The starting design is a helical minibinder of 63 residues, and it has no reliably predicted way of sitting on its target, a DUF86 domain-containing protein from Hyphomicrobiales. All structures and binding effects described here come from computation, not from measurement.

The target sequence: MLDIRGEIAGIRDLTKDVAFETFAGSWAMTRAVQHALLIIAEAAKHVPPDLKALEPSVPWRQIYGLGNMLRHEYRRIDPVVVWSVVTDHLASLDAAAAAIHDRVPDE

The starting binder: SPARAAYRRRQRRKLRRHERPLLRRLARVRRRGPGSPRAKDEIRTIRQNLQMLPDLFLGPLQQ

Each design edits the incumbent, meaning the best binder so far. Residues belong to the binder unless marked as the target's.

We begin with Asn49Asp + Leu53Ser + Leu56Ser, all in helix 2, where no contacts can yet be assigned. Per the model, these edits probably impair recognition of the target. The pose stays unresolved, though trading two leucines for serines plausibly removes nonpolar surface that an interface could bury. We keep the starting design.

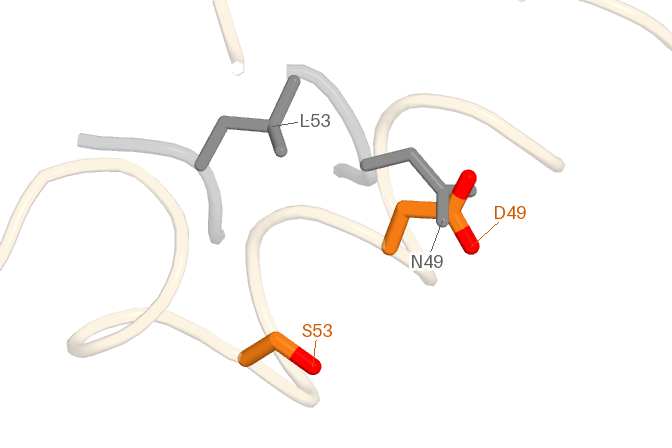
Asn49Asp and Leu53Ser, with the old binder laid onto the new pose: old side chains are gray and new ones orange, while target residues, blue in close-ups, are too distant to appear. Only one of the repeated predictions is pictured each time, with dashes for its possible hydrogen bonds; some don't hold up in repeat predictions, and the text doesn't count them.

Next comes Gln11Asn + Arg44Ala + Gln48Met, again with no contacts to start from. Predicted affinity improves, and this design becomes the incumbent. A defined pose emerges, with Met48 in helix 2 lying against target Met69 and Arg76. Ala44 grazes that same arginine, and Asn11 in helix 1 has no lasting partner. Methionine suits the nonpolar parts of those target side chains, and removing Arg44 may relieve charge repulsion, but the contributions cannot be separated.

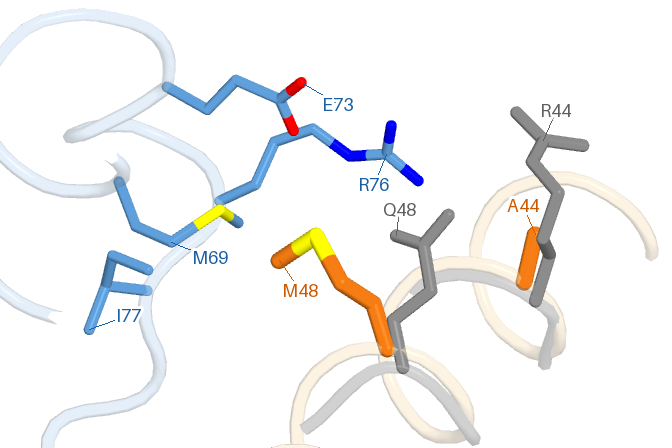
Gln48Met and Arg44Ala beside target Met69, Glu73, Arg76 and Ile77.

In Arg12Glu + Lys14Asn + Leu61Phe, only one old residue holds a contact: Lys14 in helix 1 rests on target Asp88. The mutant should bind less avidly than the incumbent. Asn14 keeps that contact and adds a hydrogen bond, while the other two positions remain unengaged, so the contacts do not explain the loss.

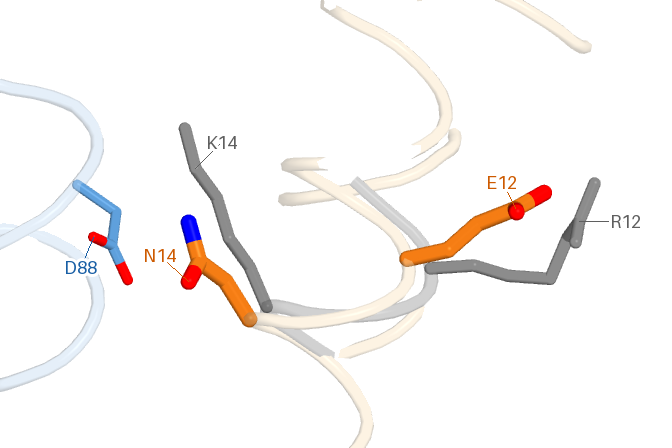
Lys14Asn and Arg12Glu, shown with target Asp88.

Arg17His + Glu19Leu + Phe57Ala changes two helix 1 residues without stable partners and a helix 2 ring that lies against target Ser84, Asp88 and His89. As modeled, the combination appears to impair binding severely. The binder no longer settles in one place, perhaps because alanine's methyl group cannot cover the surface that the ring does.

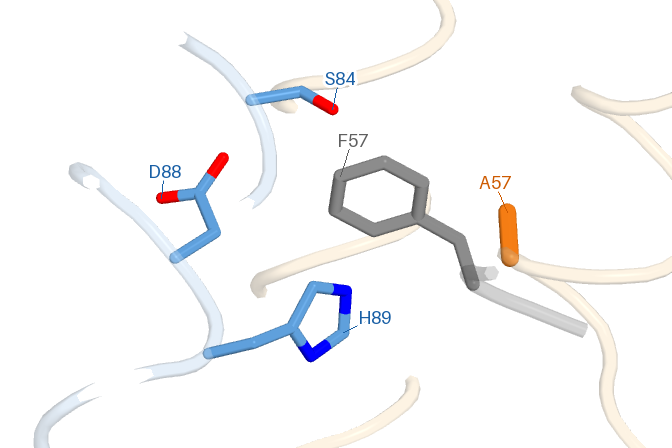
Phe57Ala, laid onto the earlier pose, with target Ser84, Asp88 and His89.

Glu19Leu + Arg24Ala + Phe57Ala repeats two of those edits, now with one at Arg24, which has no regular target contact. The complex is predicted to form far less readily, and its pose is again uncertain. Losing the ring is the likeliest common cause, although Glu19Leu is also in both designs.

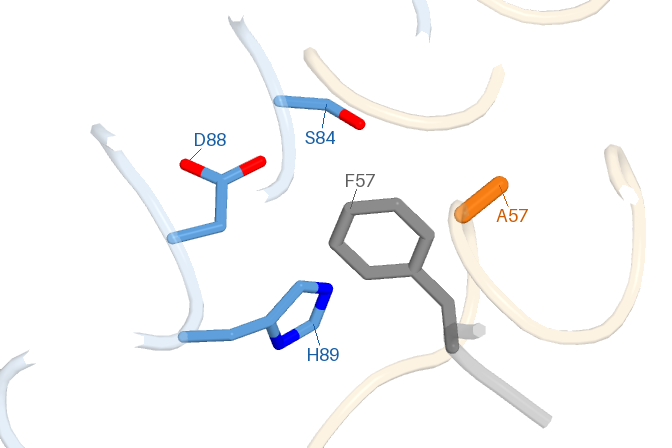
Phe57Ala facing target Ser84, Asp88 and His89.

Now take Leu56Ser alone. This leucine nestles against target Gln62 and Val85, and it makes a backbone hydrogen bond to target His89. The resulting complex is likely much looser, and it has no dependable pose. Here the effect belongs to one edit: serine is presumably too small and polar to replace leucine's hydrophobic packing.

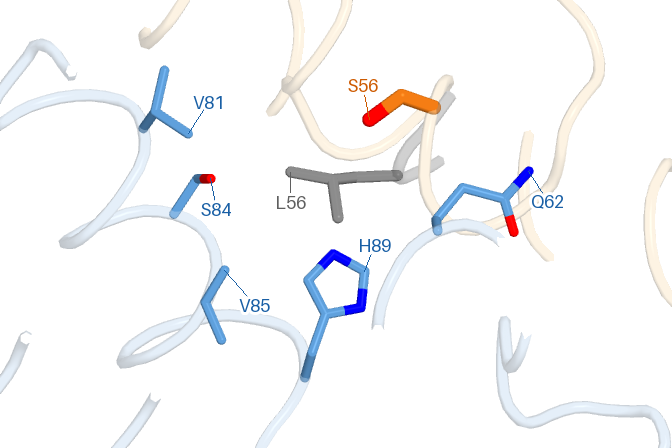
Leu56Ser among target Gln62, Val81, Ser84, Val85 and His89.

Tyr7Arg + Lys14Asn + Leu23Ala lies wholly in helix 1. Tyr7 hydrogen-bonds to the backbone of target Ser57, Lys14 meets target Asp88, and Leu23 has no consistent partner. The model suggests greatly impaired recognition. With no clear pose to inspect, we cannot single out a cause.

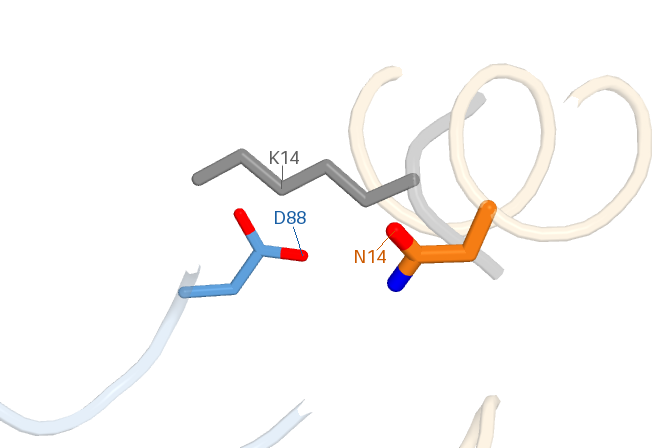
Lys14Asn, laid onto the earlier pose, near target Asp88.

Tyr7Ala changes only the tyrosine that bonds to target Ser57. Computed affinity is about the same, and the incumbent stays. Alanine holds no contact, which suggests that this hydrogen bond adds little, as is common when water can satisfy both partners.

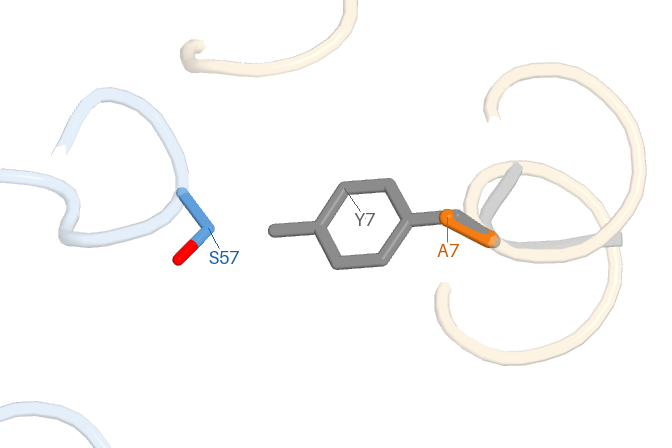
Tyr7Ala next to target Ser57.

Consider Lys14Arg + Met48Gln + Gly59His. Lys14 touches target Asp88, Met48 covers target Met69 and Arg76, and Gly59 in the tail loop brushes target Gln62. This mutant should bind far less avidly. Its placement becomes uncertain, which fits a need for a nonpolar residue at position 48, though either other edit could contribute.

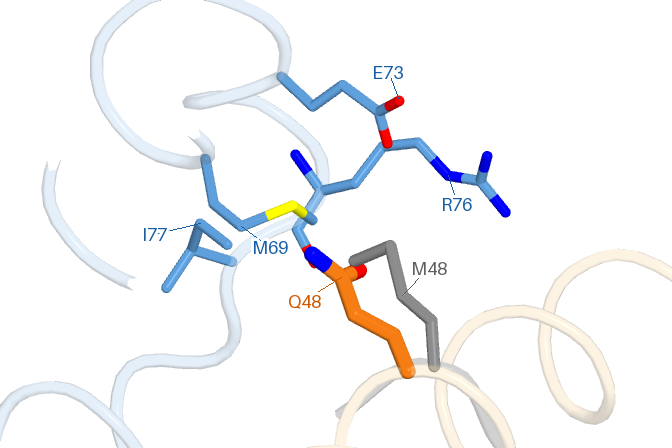
Met48Gln, laid onto the earlier pose, with target Met69, Glu73, Arg76 and Ile77.

Arg24Ala + Ile46Leu + Leu61Phe alters helix 1, helix 2 and the tail, at positions that lack persistent target contacts. In the model it appears to enhance binding, and all three edits carry forward. Phe61 lies against target Pro56 and Ser57, with a backbone-to-backbone hydrogen bond to the proline. Leu46 skims target Asp78, and Ala24 stays unengaged. Aromatic rings pair well with proline, but Phe61 finds no such contact in the earlier design that includes it, so its share is uncertain.

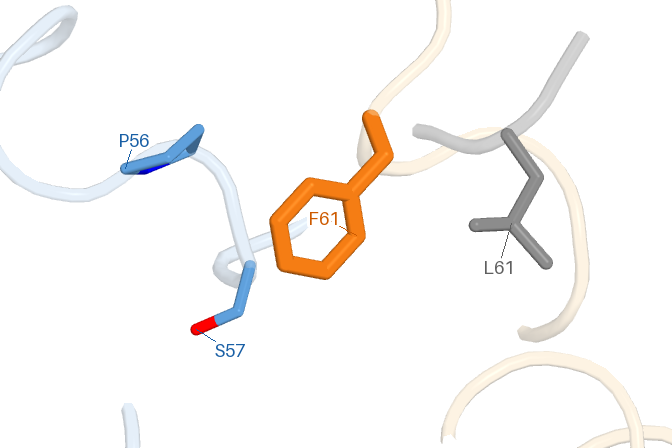
Leu61Phe alongside target Pro56 and Ser57.

Pro54Val replaces a helix 2 residue with no sustained target contact. The complex is expected to form more readily, making this the incumbent. Valine gains no contact, and Pro60 and Phe61 even lose their packing against target Ser57. The benefit may be internal: proline lacks the amide hydrogen that helical bonding uses, so replacing it could steady the turn carrying Leu56 and Phe57.

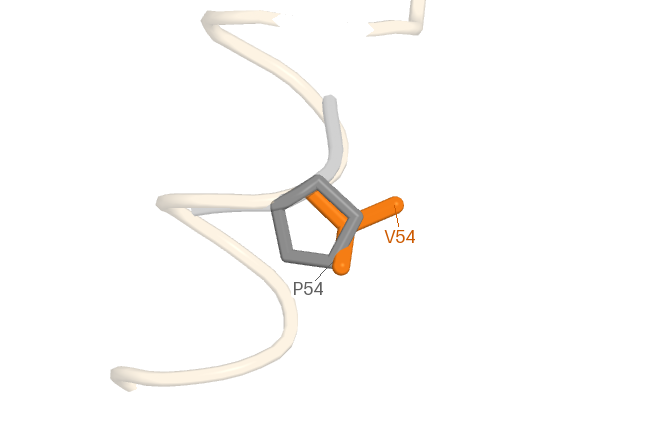
Pro54Val, with no target residue near enough to draw.

In Arg17Lys + Asp55Trp + Leu56Asn, all three old residues reach the target. Arg17 by now forms a salt bridge with target Asp88, Asp55 lightly meets target Gln62, and Leu56 sits on target Val85. The new complex is likely far looser. Trp55 gains packing against target Arg61 and Gln62, but Lys17 loses the bridge, and Asn56 retains only the backbone bond to target His89. The added bulk apparently cannot make up for those losses.

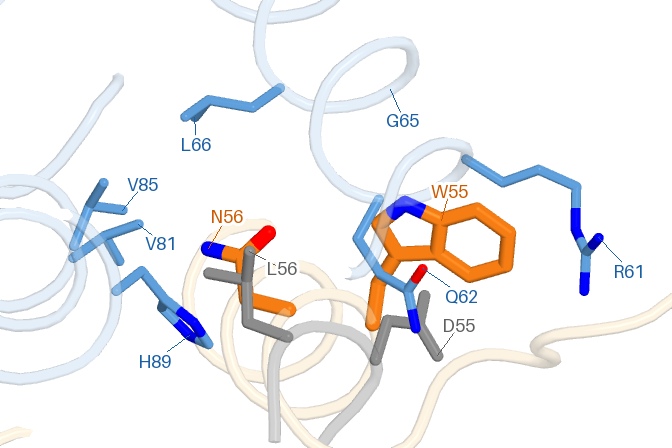
Leu56Asn and Asp55Trp amid target residues including Arg61, Gln62, Val85 and His89.

Lys14Asn now appears alone, at the contact with target Asp88. Per the model, it probably leaves recognition intact, and the incumbent is retained. Asparagine touches the same aspartate, so lysine's charge seems dispensable. The earlier losses involving this edit may therefore reflect its companions or their combination.

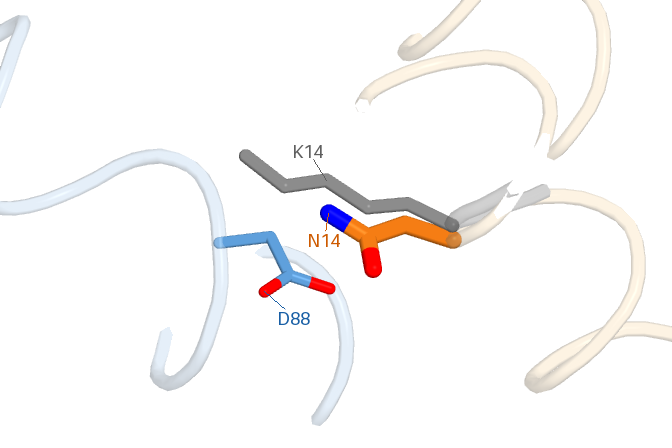
Lys14Asn beside target Asp88.

Lys14Arg + Arg25Leu + Leu56Met involves the lysine at target Asp88, a helix 1 salt bridge to target Asp78, and the leucine on target Val85. Predicted affinity worsens sharply, and no trustworthy pose remains. Leu25 cannot form a salt bridge, and flexible methionine may fit less snugly than leucine, but neither effect is isolated.

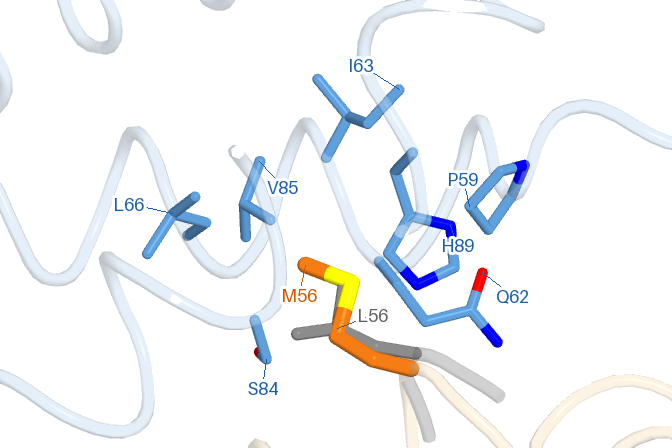
Leu56Met with nearby target residues, including Gln62, Leu66, Val85 and His89.

Turn to Leu22Phe + Ala44Gly + Phe57Arg. Leu22 in helix 1 leans on target Asp78 and Val80, Ala44 just reaches target Arg76, and Phe57 spans target Ser84, Asp88 and His89. The mutant should bind much less avidly, and its pose is undetermined. Arginine seems a poor substitute for the ring despite the nearby aspartate, although helix-loosening glycine or the bulkier Phe22 could also matter.

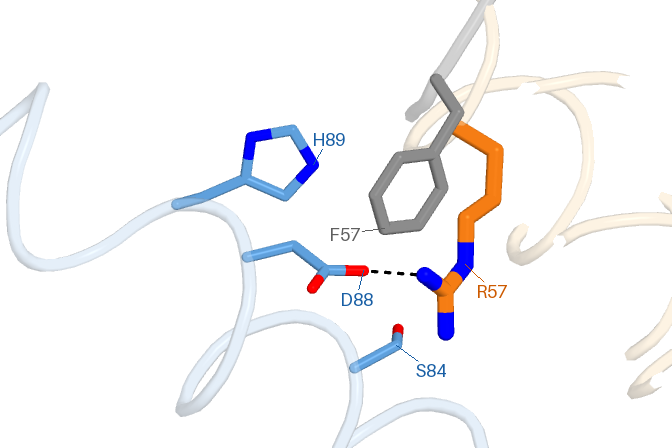
Phe57Arg opposite target Ser84, Asp88 and His89.

Leu23Glu puts a charge at a helix 1 position with no stable target partner. Modeled binding appears essentially unaffected, so the incumbent stands. Glutamate finds no partner either, which probably explains the tolerance.

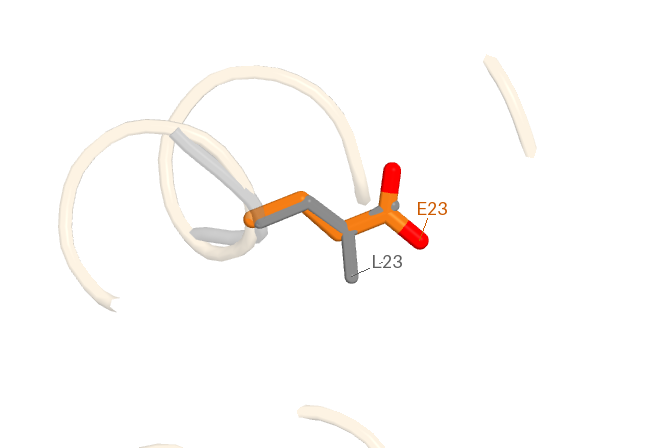
Leu23Glu, with no target residue within drawing distance.

Lys14Arg + Leu22Phe + Asp41Leu changes the lysine at target Asp88, the leucine at target Asp78 and Val80, and a helix 2 salt bridge to target Arg76. The complex is predicted to form far less readily. Arg14 and Phe22 keep the same partners, whereas Leu41 loses contact. The broken bridge is the visible suspect, but the other two edits occur only in designs that fare much worse, so neither is cleared.

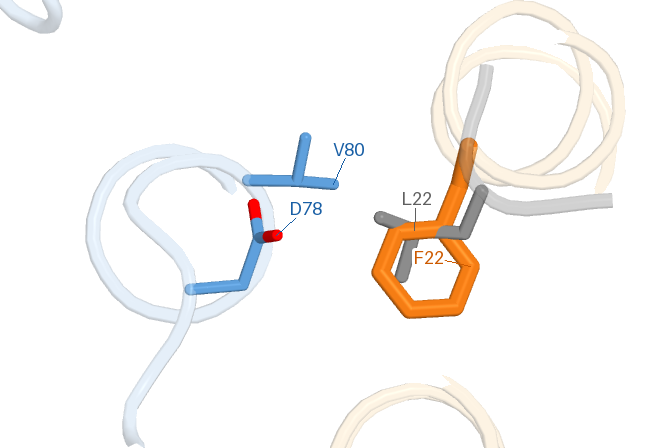
Leu22Phe against target Asp78 and Val80.

The best design overall is thus the incumbent established by Pro54Val, carrying Gln11Asn + Arg24Ala + Arg44Ala + Ile46Leu + Gln48Met + Pro54Val + Leu61Phe. It has a confidently modeled interface and is predicted to bind far better than the start.

Its sequence: SPARAAYRRRNRRKLRRHERPLLARLARVRRRGPGSPRAKDEIATLRMNLQMLVDLFLGPFQQ

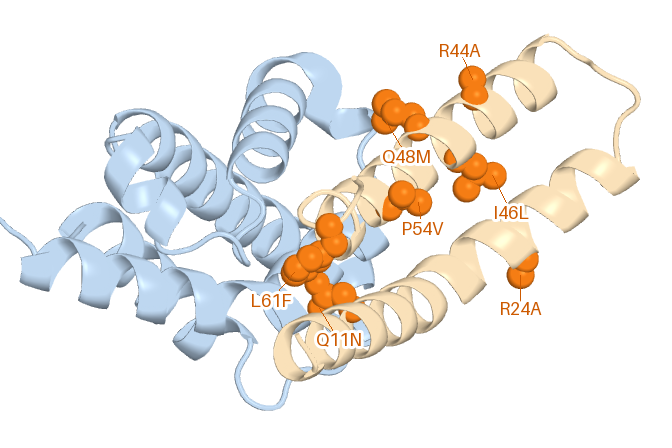
The whole final complex, with the target pale blue, the binder pale orange, and side chains that differ from the start as orange spheres.

Against this target, the predictions favor a nonpolar stripe along a proline-free helix 2. Met48 covers target Met69 and Arg76, while Met52 meets target Leu66, Met69, Ile77 and Val81. Leu53 rests on target Val81, Leu56 on target Val85, and the Phe57 ring on target Ser84, Asp88 and His89. Helix 1 adds Leu22 at target Asp78 and Val80. Among these positions, only Leu56 has the support of a single edit.

Polar partners flank the stripe. Arg17, Arg25 and Asp41 form salt bridges with target Asp88, Asp78 and Arg76, respectively. Hydrogen bonds join His18 to target Asp88, Thr45 to target Arg76, and Asn49 to the backbone of target Arg76 and Asp78. The roles of His18, Thr45 and Met52 rest on the modeled structure alone.

The predictions tolerate alanine at position 7, asparagine at 14 and glutamate at 23. They disfavor a small polar residue at 56 and, on the less direct evidence of combined edits, removing the ring at 57, returning to glutamine at 48, or giving up the salt bridges.